Designing a minibinder against HypA

The site on HypA, a nickel metallochaperone for hydrogenase maturation from Pseudomonadota, posed a problem of mixed chemistry. Along a strand and a neighboring helix, valines and isoleucines lay among charged side chains. A binder had to cover the nonpolar groups while leaving the charges either solvated or paired.

The target sequence was: MHEQHLMQDVMRQIESVASREQAGEILRVRVWLGALSHFSAASFTEHFRRLAAGSCMQNASLELTKSEDIHHPDAQGVIIESIDVSPPVAGREDTKMTCSRSREC

The starting binder, 91 residues long, was: LIFYIYLDGNLVSELRLRRDGGHVRVIEEEPFEDRRVSRRLMRILRRVVAEVKRAEPPSADAFRRAIHARFAAANGSRRGLRIVHRPEPPQ

Computed backbone of the complex, before any changes:
């Protein structure tokens, strides 16, 4: 239950980034897993792949770091450290721009 | 290459990076003022960014890792810092 809410929040954060950046897909997500989090690298990957299916994240690489420091202030947490987004392809999707004389461009 | 740096979910900096031989340099930095972000966190971030820029790391990934490591060390927590990276196409 708690893990499902954490995963949904993670996915929501990533989707927000993709929307803001107008990215067609997420290339990589780097996540730091606290020592006392309920995720192993394997369990996080399983949940991520299940929820990412059919989304901008379905092909994303995962870079996971599992901390062993149970006294870390963030030991119970899951932290998204970075997200790599695709190059902006939206510029080509605006095909109604002035380049309508295609061969000359 | 562009790094968008977020503190507590707020965009606070944009760094334009360029590969220059065997290292990555910041060619343009755009800081954003946001009163919702702690002055302490902003001070830490600015110091960390300056230190990593001076170190001239060999790649964008090394740059990002260095920022996170130094931020966590100075802040005492990894929480609050997120970097969105837009890499160049692999062409």
């Amino acid at each position: 239950m708690h893990e499902q809410h954490l995963m949904q929040d993670v996915m929501r954060q990533i989707e927000s980034v993709a929307s803001r950046e107008q990215a067609g897909e997420i290339l990589r997500v780097r996540v730091w897993l606290g020592a006392l989090s309920h995720f192993s690298a394997a369990s996080f990957t399983e949940h991520f792949r299940r929820l990412a299916a059919g989304s901008c994240m379905q092909n994303a690489s995962l870079e996971l770091t599992k901390s062993e420091d149970i006294h870390h202030p963030d030991a119970q947490g899951v932290i998204i450290e970075s997200i790599d987004v695709s190059p902006p392809v939206a510029g080509r999707e605006d095909t109604k721009m002035t380049c309508s004389r295609s061969r000359e461009c | 290459l562009i790094f968008y740096i977020y503190l507590d979910g707020n965009l606070v900096s944009e760094l334009r990076l360029r590969r220059d031989g065997g290292h990555v340099r910041v060619i343009e930095e755009e800081p954003f003022e946001d009163r919702r972000v702690s002055r302490r966190l902003m001070r830490i971030l600015r110091r960390v960014v300056a230190e990593v820029k001076r170190a001239e790391p060999p790649s964008a990934d090394a740059f990002r890792r260095a920022i996170h490591a130094r931020f966590a060390a100075a802040n005492g927590s990894r929480r609050g810092l997120r970097i969105v990276h837009r890499p160049e196409p692999p062409q």

All structures and binding effects described here were computed, and none was tested by experiment.

The binder's fourth strand paired with the target backbone at Glu81, Ile83 and Val85. The binder loop preceding that strand lay against target Asp74, while the binder's first strand faced target Arg20 and Glu21 on the helix. Every edit was made in the binder, and each variant was built on the current lead, initially the starting design.

The first variant changed serine 77 to glycine, at a loop position hydrogen-bonded to target Asp74. In simulations of the complex, it was predicted to bind about as favorably as the current lead and was not kept. Glycine only grazed the target loop, suggesting that the hydrogen bond was dispensable.

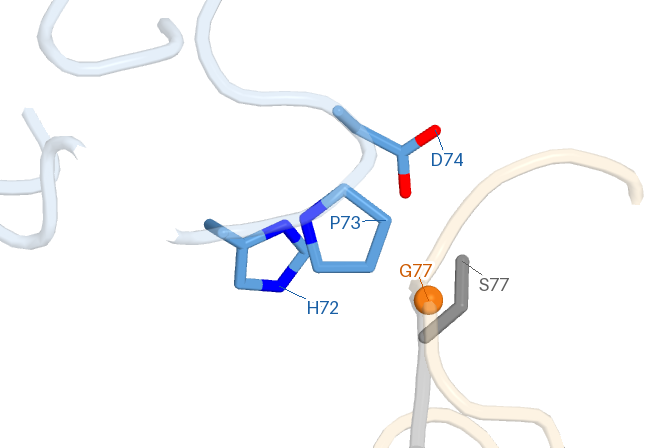
Serine 77 to glycine is shown beside target His72, Pro73 and Asp74, with the old residue gray, the new one orange and the target residues blue. Dashes in these pictures mark polar contacts in a single prediction; only those that persist from model to model count as bonds in the text.

The next variant combined histidine 68 to phenylalanine with arginine 79 to asparagine. The histidine, in the second helix, had hydrogen-bonded to the backbone of target Glu81, and the loop arginine had formed a salt bridge with target Asp74. Predicted binding was weaker than the lead's. No reliable pose emerged, so neither edit could be singled out.

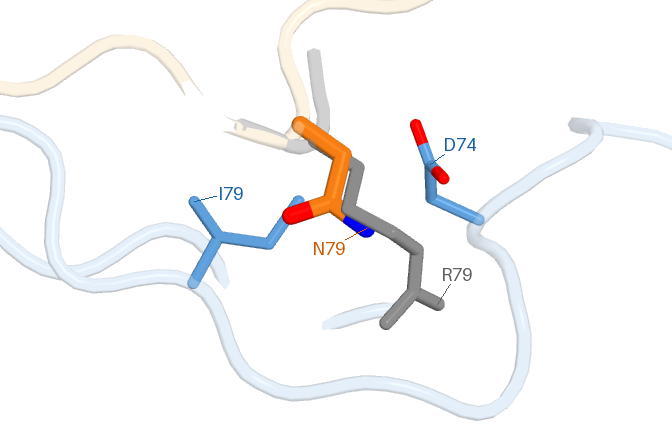
Arginine 79 to asparagine is shown with target Asp74 and Ile79.

Tyrosine 4 to tryptophan and proline 87 to asparagine replaced residues resting on target Glu21 and Leu27, respectively. The pair appeared neutral in the calculations and was set aside. Tryptophan preserved the Glu21 contact, whereas asparagine scarcely reached the target, implying that the Leu27 contact mattered little.

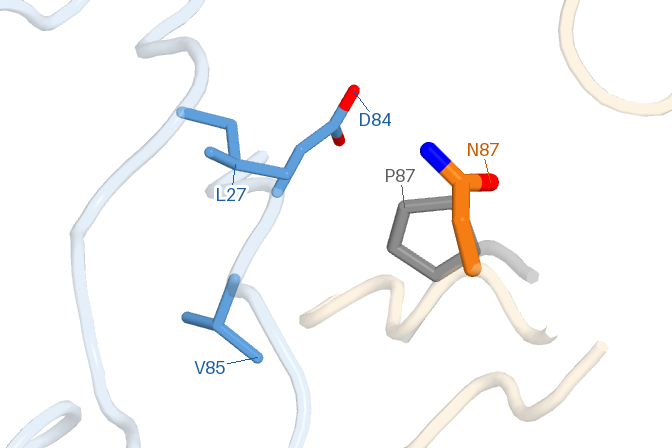
Proline 87 to asparagine is shown with target Leu27, Asp84 and Val85.

Arginine 86 to tyrosine altered a fourth-strand residue that formed a salt bridge with target Glu21 and lay against target Val85 and Pro88. The modeled complex was about as favorable as before, and the lead stood. Tyrosine hydrogen-bonded to Glu21 and still touched Val85, so a charge seemed unnecessary here.

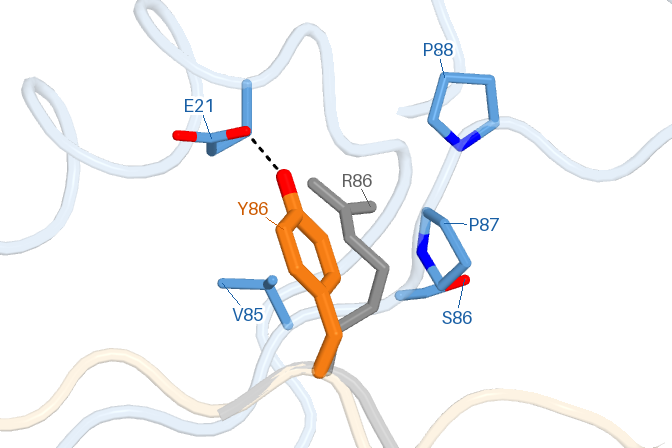
Arginine 86 to tyrosine is shown with target Glu21 and Val85 through Pro88.

Glutamate 28 to aspartate, at a third-strand position without steady target contact, accompanied histidine 68 to asparagine, opposite target Glu81. Computed binding was weaker than the lead's, and the pose was uncertain. Location made the histidine edit the likelier cause, although it was not isolated.

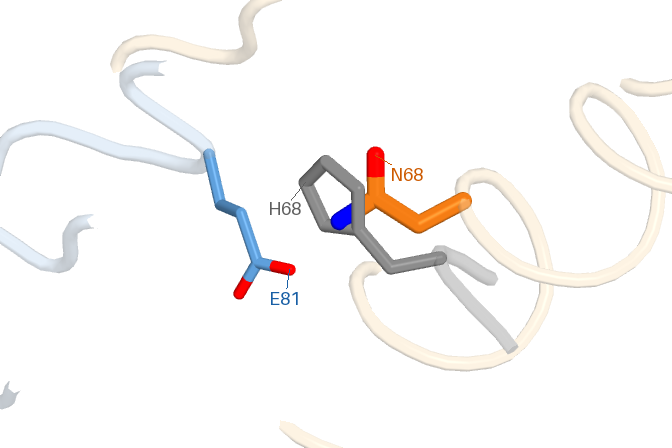
Histidine 68 to asparagine is shown with target Glu81.

Valine 84 to tyrosine enlarged a fourth-strand side chain nestled against target Val17, Glu21 and Val85. The edit was predicted to compromise binding severely. No dependable pose was obtained, but the space between the target's helix and strand was plausibly too tight for the ring.

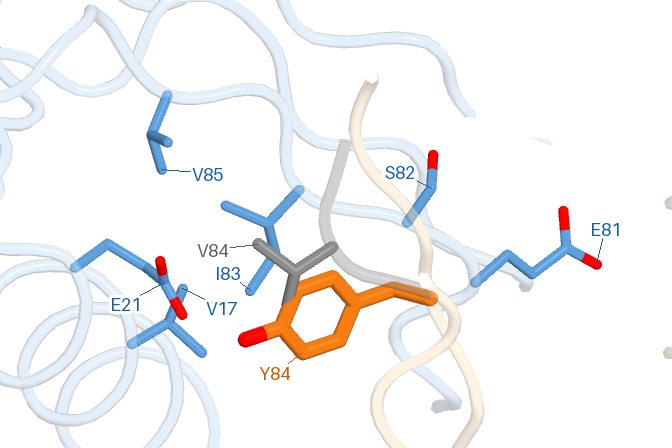
Valine 84 to tyrosine is shown among target residues including Val17, Glu21, Ile83 and Val85.

Tyrosine 4 to phenylalanine was paired with leucine 81 to threonine. The tyrosine had leaned on target Glu21, while the leucine only brushed target Ile80 and Glu81. In simulations the variant was predicted to bind less favorably than the lead and could not be placed with confidence. That result might have reflected the lost hydroxyl or poorer packing within the binder.

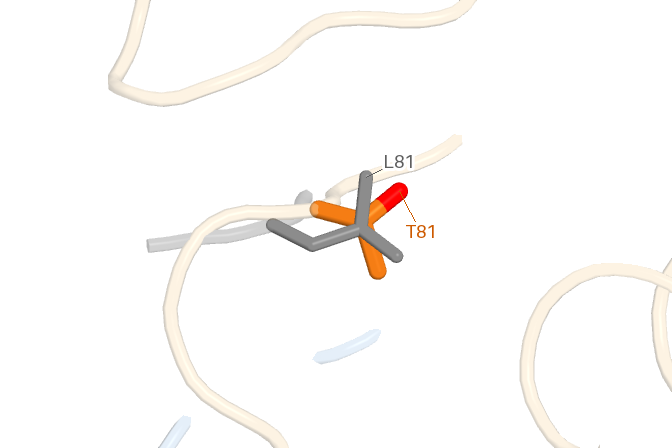
Leucine 81 to threonine is shown, with no target residue close enough to draw.

Arginine 82 to leucine replaced a fourth-strand residue that hydrogen-bonded to target Gln13 and touched target Ile83. Predicted binding was stronger, and this variant became the current lead. Leucine settled against target Val17, Ile80 and Ser82. This largely nonpolar patch probably suited a hydrocarbon better than a charged group, which is costly to remove from water.

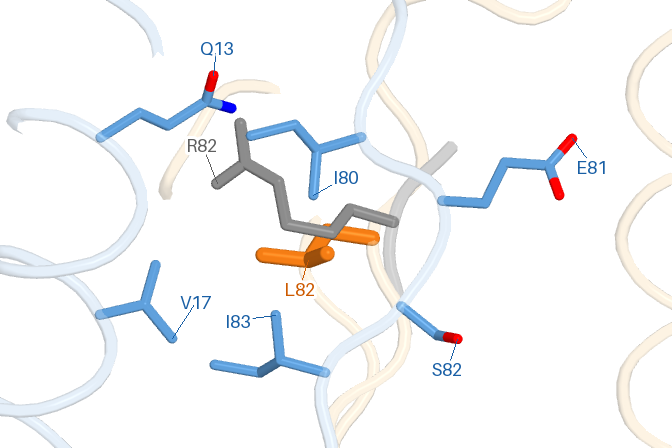
Arginine 82 to leucine is shown with target Gln13, Val17 and Ile80 through Ile83.

Tyrosine 6 to arginine came with leucine 81 to isoleucine. In the new lead, the tyrosine touched target Val17 and Arg20 and hydrogen-bonded to target Glu21, while the leucine remained peripheral. The edits appeared neutral in the models and were dropped. Arginine formed a salt bridge with Glu21 but approached Arg20, so attraction and repulsion may have canceled; isoleucine made little contact.

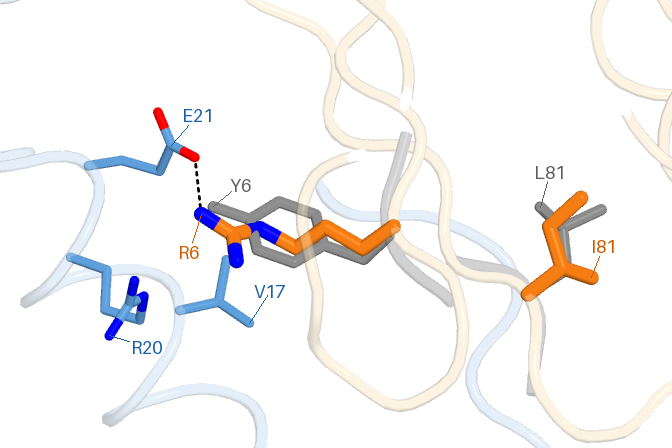
Tyrosine 6 to arginine and leucine 81 to isoleucine are shown with target Val17, Arg20 and Glu21.

Glutamate 30 to arginine reversed a third-strand charge that had no steady target partner. The variant was predicted to bind about as well as the lead and was not retained. The arginine found no partner either, which probably explained the indifference.

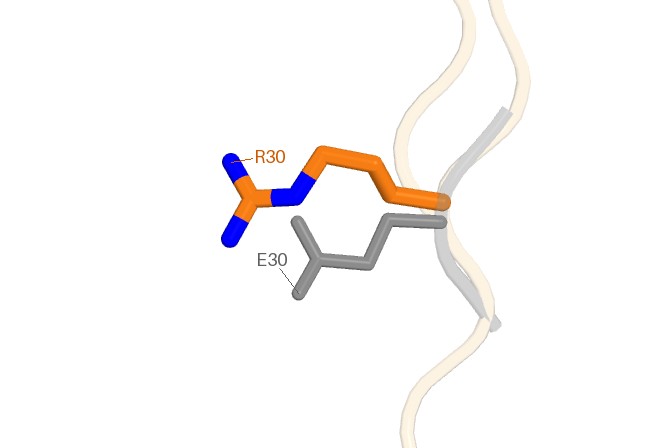
Glutamate 30 to arginine is shown, with no target residue within drawing range.

Aspartate 61 to tyrosine and serine 77 to threonine involved a salt bridge from the second helix to target Arg30 and a hydrogen bond to target Asp74, respectively. Computed binding was on par with the lead, which stayed. Threonine kept the hydrogen bond. Tyrosine lost the bridge, perhaps offset by a new one between binder Arg64 and target Glu81.

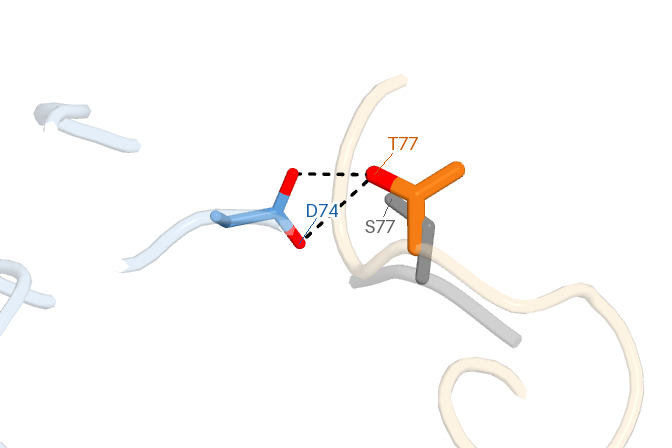
Serine 77 to threonine is shown with target Asp74.

Glutamate 14 to arginine changed a second-strand residue lacking persistent target contact. It appeared neutral in the calculations and was left behind. The arginine also stayed off the target, and binder Tyr4 lost contact with target Glu21 at no evident cost.

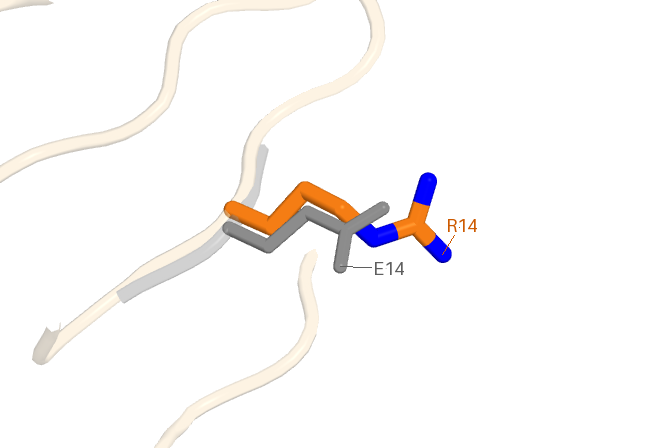
Glutamate 14 to arginine is shown, with no target residue near enough to include.

Tyrosine 6 to tryptophan and leucine 82 to lysine altered two residues that both touched target Val17. In simulations this variant was predicted to bind less favorably than the lead. Tryptophan lacked the hydrogen bond to target Glu21, and lysine reached target Gln13, as the original arginine had. Returning a charge to the nonpolar patch was a plausible penalty, though either edit could have contributed.

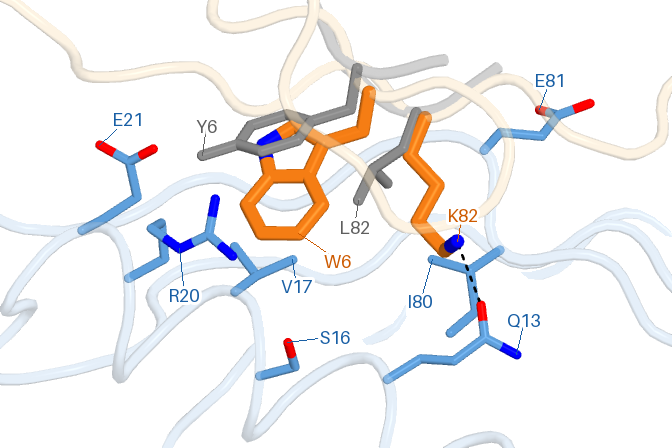
Leucine 82 to lysine and tyrosine 6 to tryptophan are shown with target residues including Gln13, Val17, Arg20, Glu21 and Ile80.

Histidine 68 to leucine and histidine 85 to methionine replaced side chains hydrogen-bonded to the target's Glu81 backbone and Asp84, respectively. Predicted binding was stronger, and both edits entered the current lead. The new side chains rested on the same partners without those bonds, and the strand pairing survived. Nonpolar packing may have been worth more than the polar contacts, but the credit could not be divided.

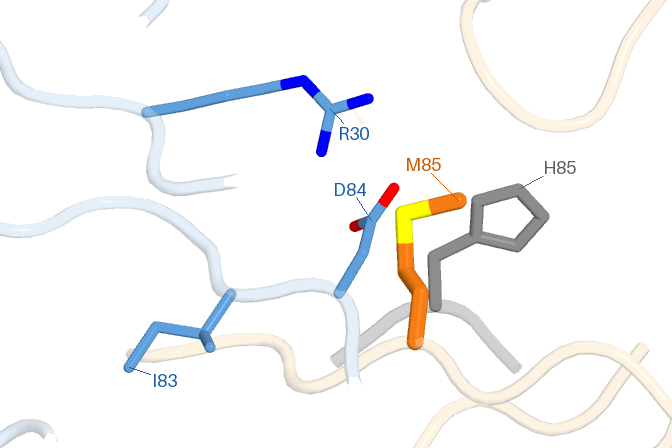
Histidine 85 to methionine is shown with target Arg30, Ile83 and Asp84.

Arginine 78 to serine and arginine 86 to alanine shortened residues that formed salt bridges with target Glu81 and Glu21, respectively; the former also lay against target Trp32 and His72. The variant was predicted to bind about as favorably as the lead and was not adopted. Serine hydrogen-bonded to Glu81, while alanine made almost no contact. Neither bridge seemed essential.

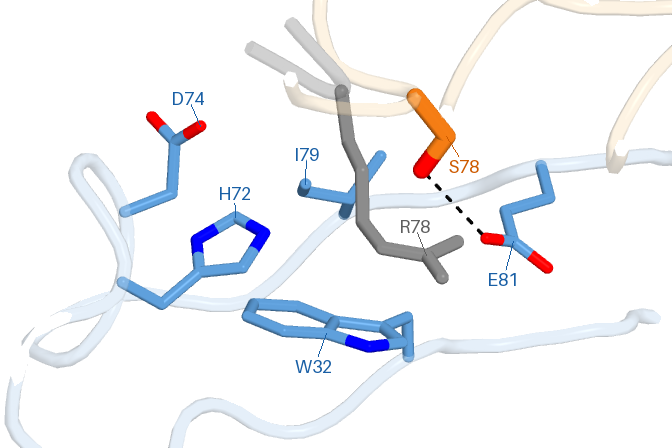
Arginine 78 to serine is shown with target Trp32, His72, Asp74, Ile79 and Glu81.

Tyrosine 4 to arginine, beside target Glu21, was combined with proline 31 to arginine, at a third-strand position without steady target contact. Computed binding was far stronger, and the variant became the current lead. Binder Arg4 lay along Glu21 and added a salt bridge to it, while binder Arg31 found no lasting partner. The bridge offered a natural explanation, but replacing a proline might also have improved the binder's sheet.

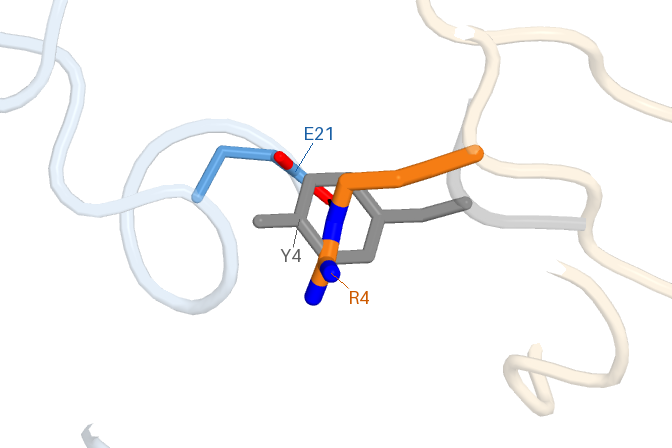
Tyrosine 4 to arginine is shown with target Glu21.

Glycine 9 to aspartate accompanied leucine 82 to tyrosine. The loop glycine's backbone had hydrogen-bonded to target Arg20, and the leucine lay along target Ile80 through Ile83. The pair appeared neutral in the models and was not carried forward. Aspartate formed a salt bridge with Arg20, and tyrosine hydrogen-bonded to it and touched target Val17. These gains may have merely balanced reduced packing on the target strand.

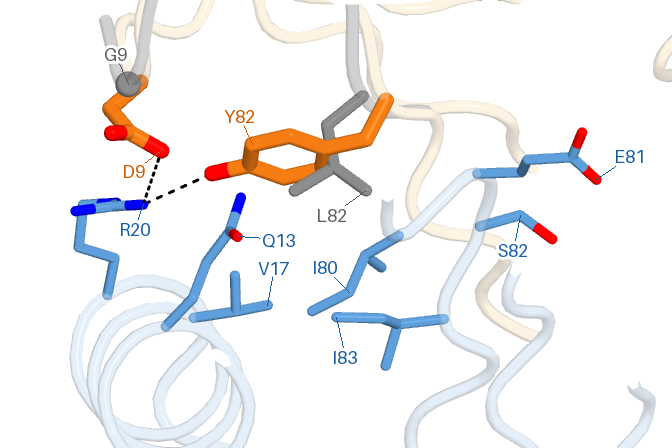
Leucine 82 to tyrosine and glycine 9 to aspartate are shown with target Gln13, Val17, Arg20 and Ile80 through Ile83.

Leucine 11 to aspartate and methionine 85 to leucine changed a second-strand residue that skimmed target Arg20 and a fourth-strand residue that lay on target Asp84. Computed binding was about equal to that of the lead, which was retained. Aspartate made no steady contact, while leucine preserved the backbone pairing and packing, probably making it an adequate substitute.

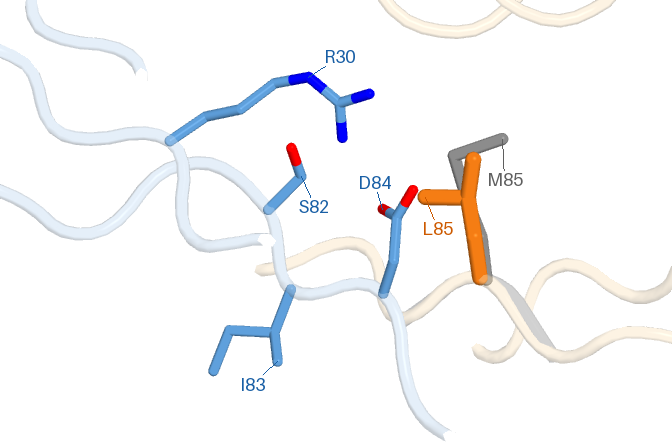
Methionine 85 to leucine is shown with target Arg30, Ser82, Ile83 and Asp84.

The best design overall carried five edits: tyrosine 4 to arginine, proline 31 to arginine, histidine 68 to leucine, arginine 82 to leucine and histidine 85 to methionine. It was predicted to bind far better than the starting design, with a confidently modeled interface.

Its sequence was: LIFRIYLDGNLVSELRLRRDGGHVRVIEEERFEDRRVSRRLMRILRRVVAEVKRAEPPSADAFRRAILARFAAANGSRRGLLIVMRPEPPQ

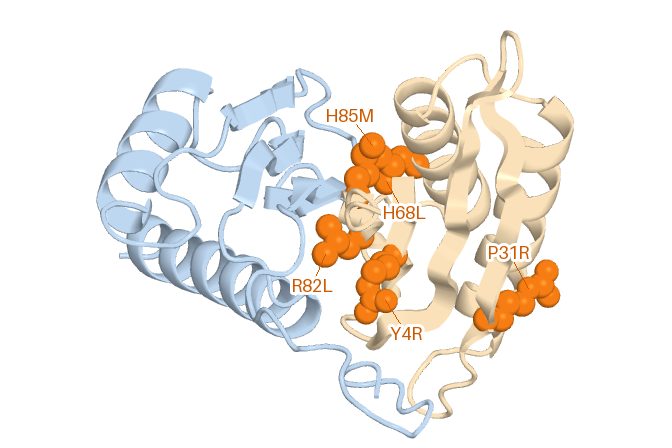
The whole final complex is shown with the target pale blue, the binder pale orange and the side chains that differ from the start as orange spheres.

The predictions favored a binder that paired with the target strand through the backbone of binder residues 83 and 85. Around that pairing, they favored leucine over a positive charge at binder position 82, a compact valine at 84, and nonpolar side chains at 68 and 85, introduced together. They also favored arginine at binder position 4, facing target Glu21, in combination with arginine in place of proline at 31. Binder positions 77, 78 and 86 tolerated smaller residues, and charge reversals away from the interface offered no predicted gain. The clearest thing to avoid was a bulky ring at binder position 84. Lysine at 82, phenylalanine or asparagine at 68, and phenylalanine at 4 also warranted caution, although each was tested only alongside another edit.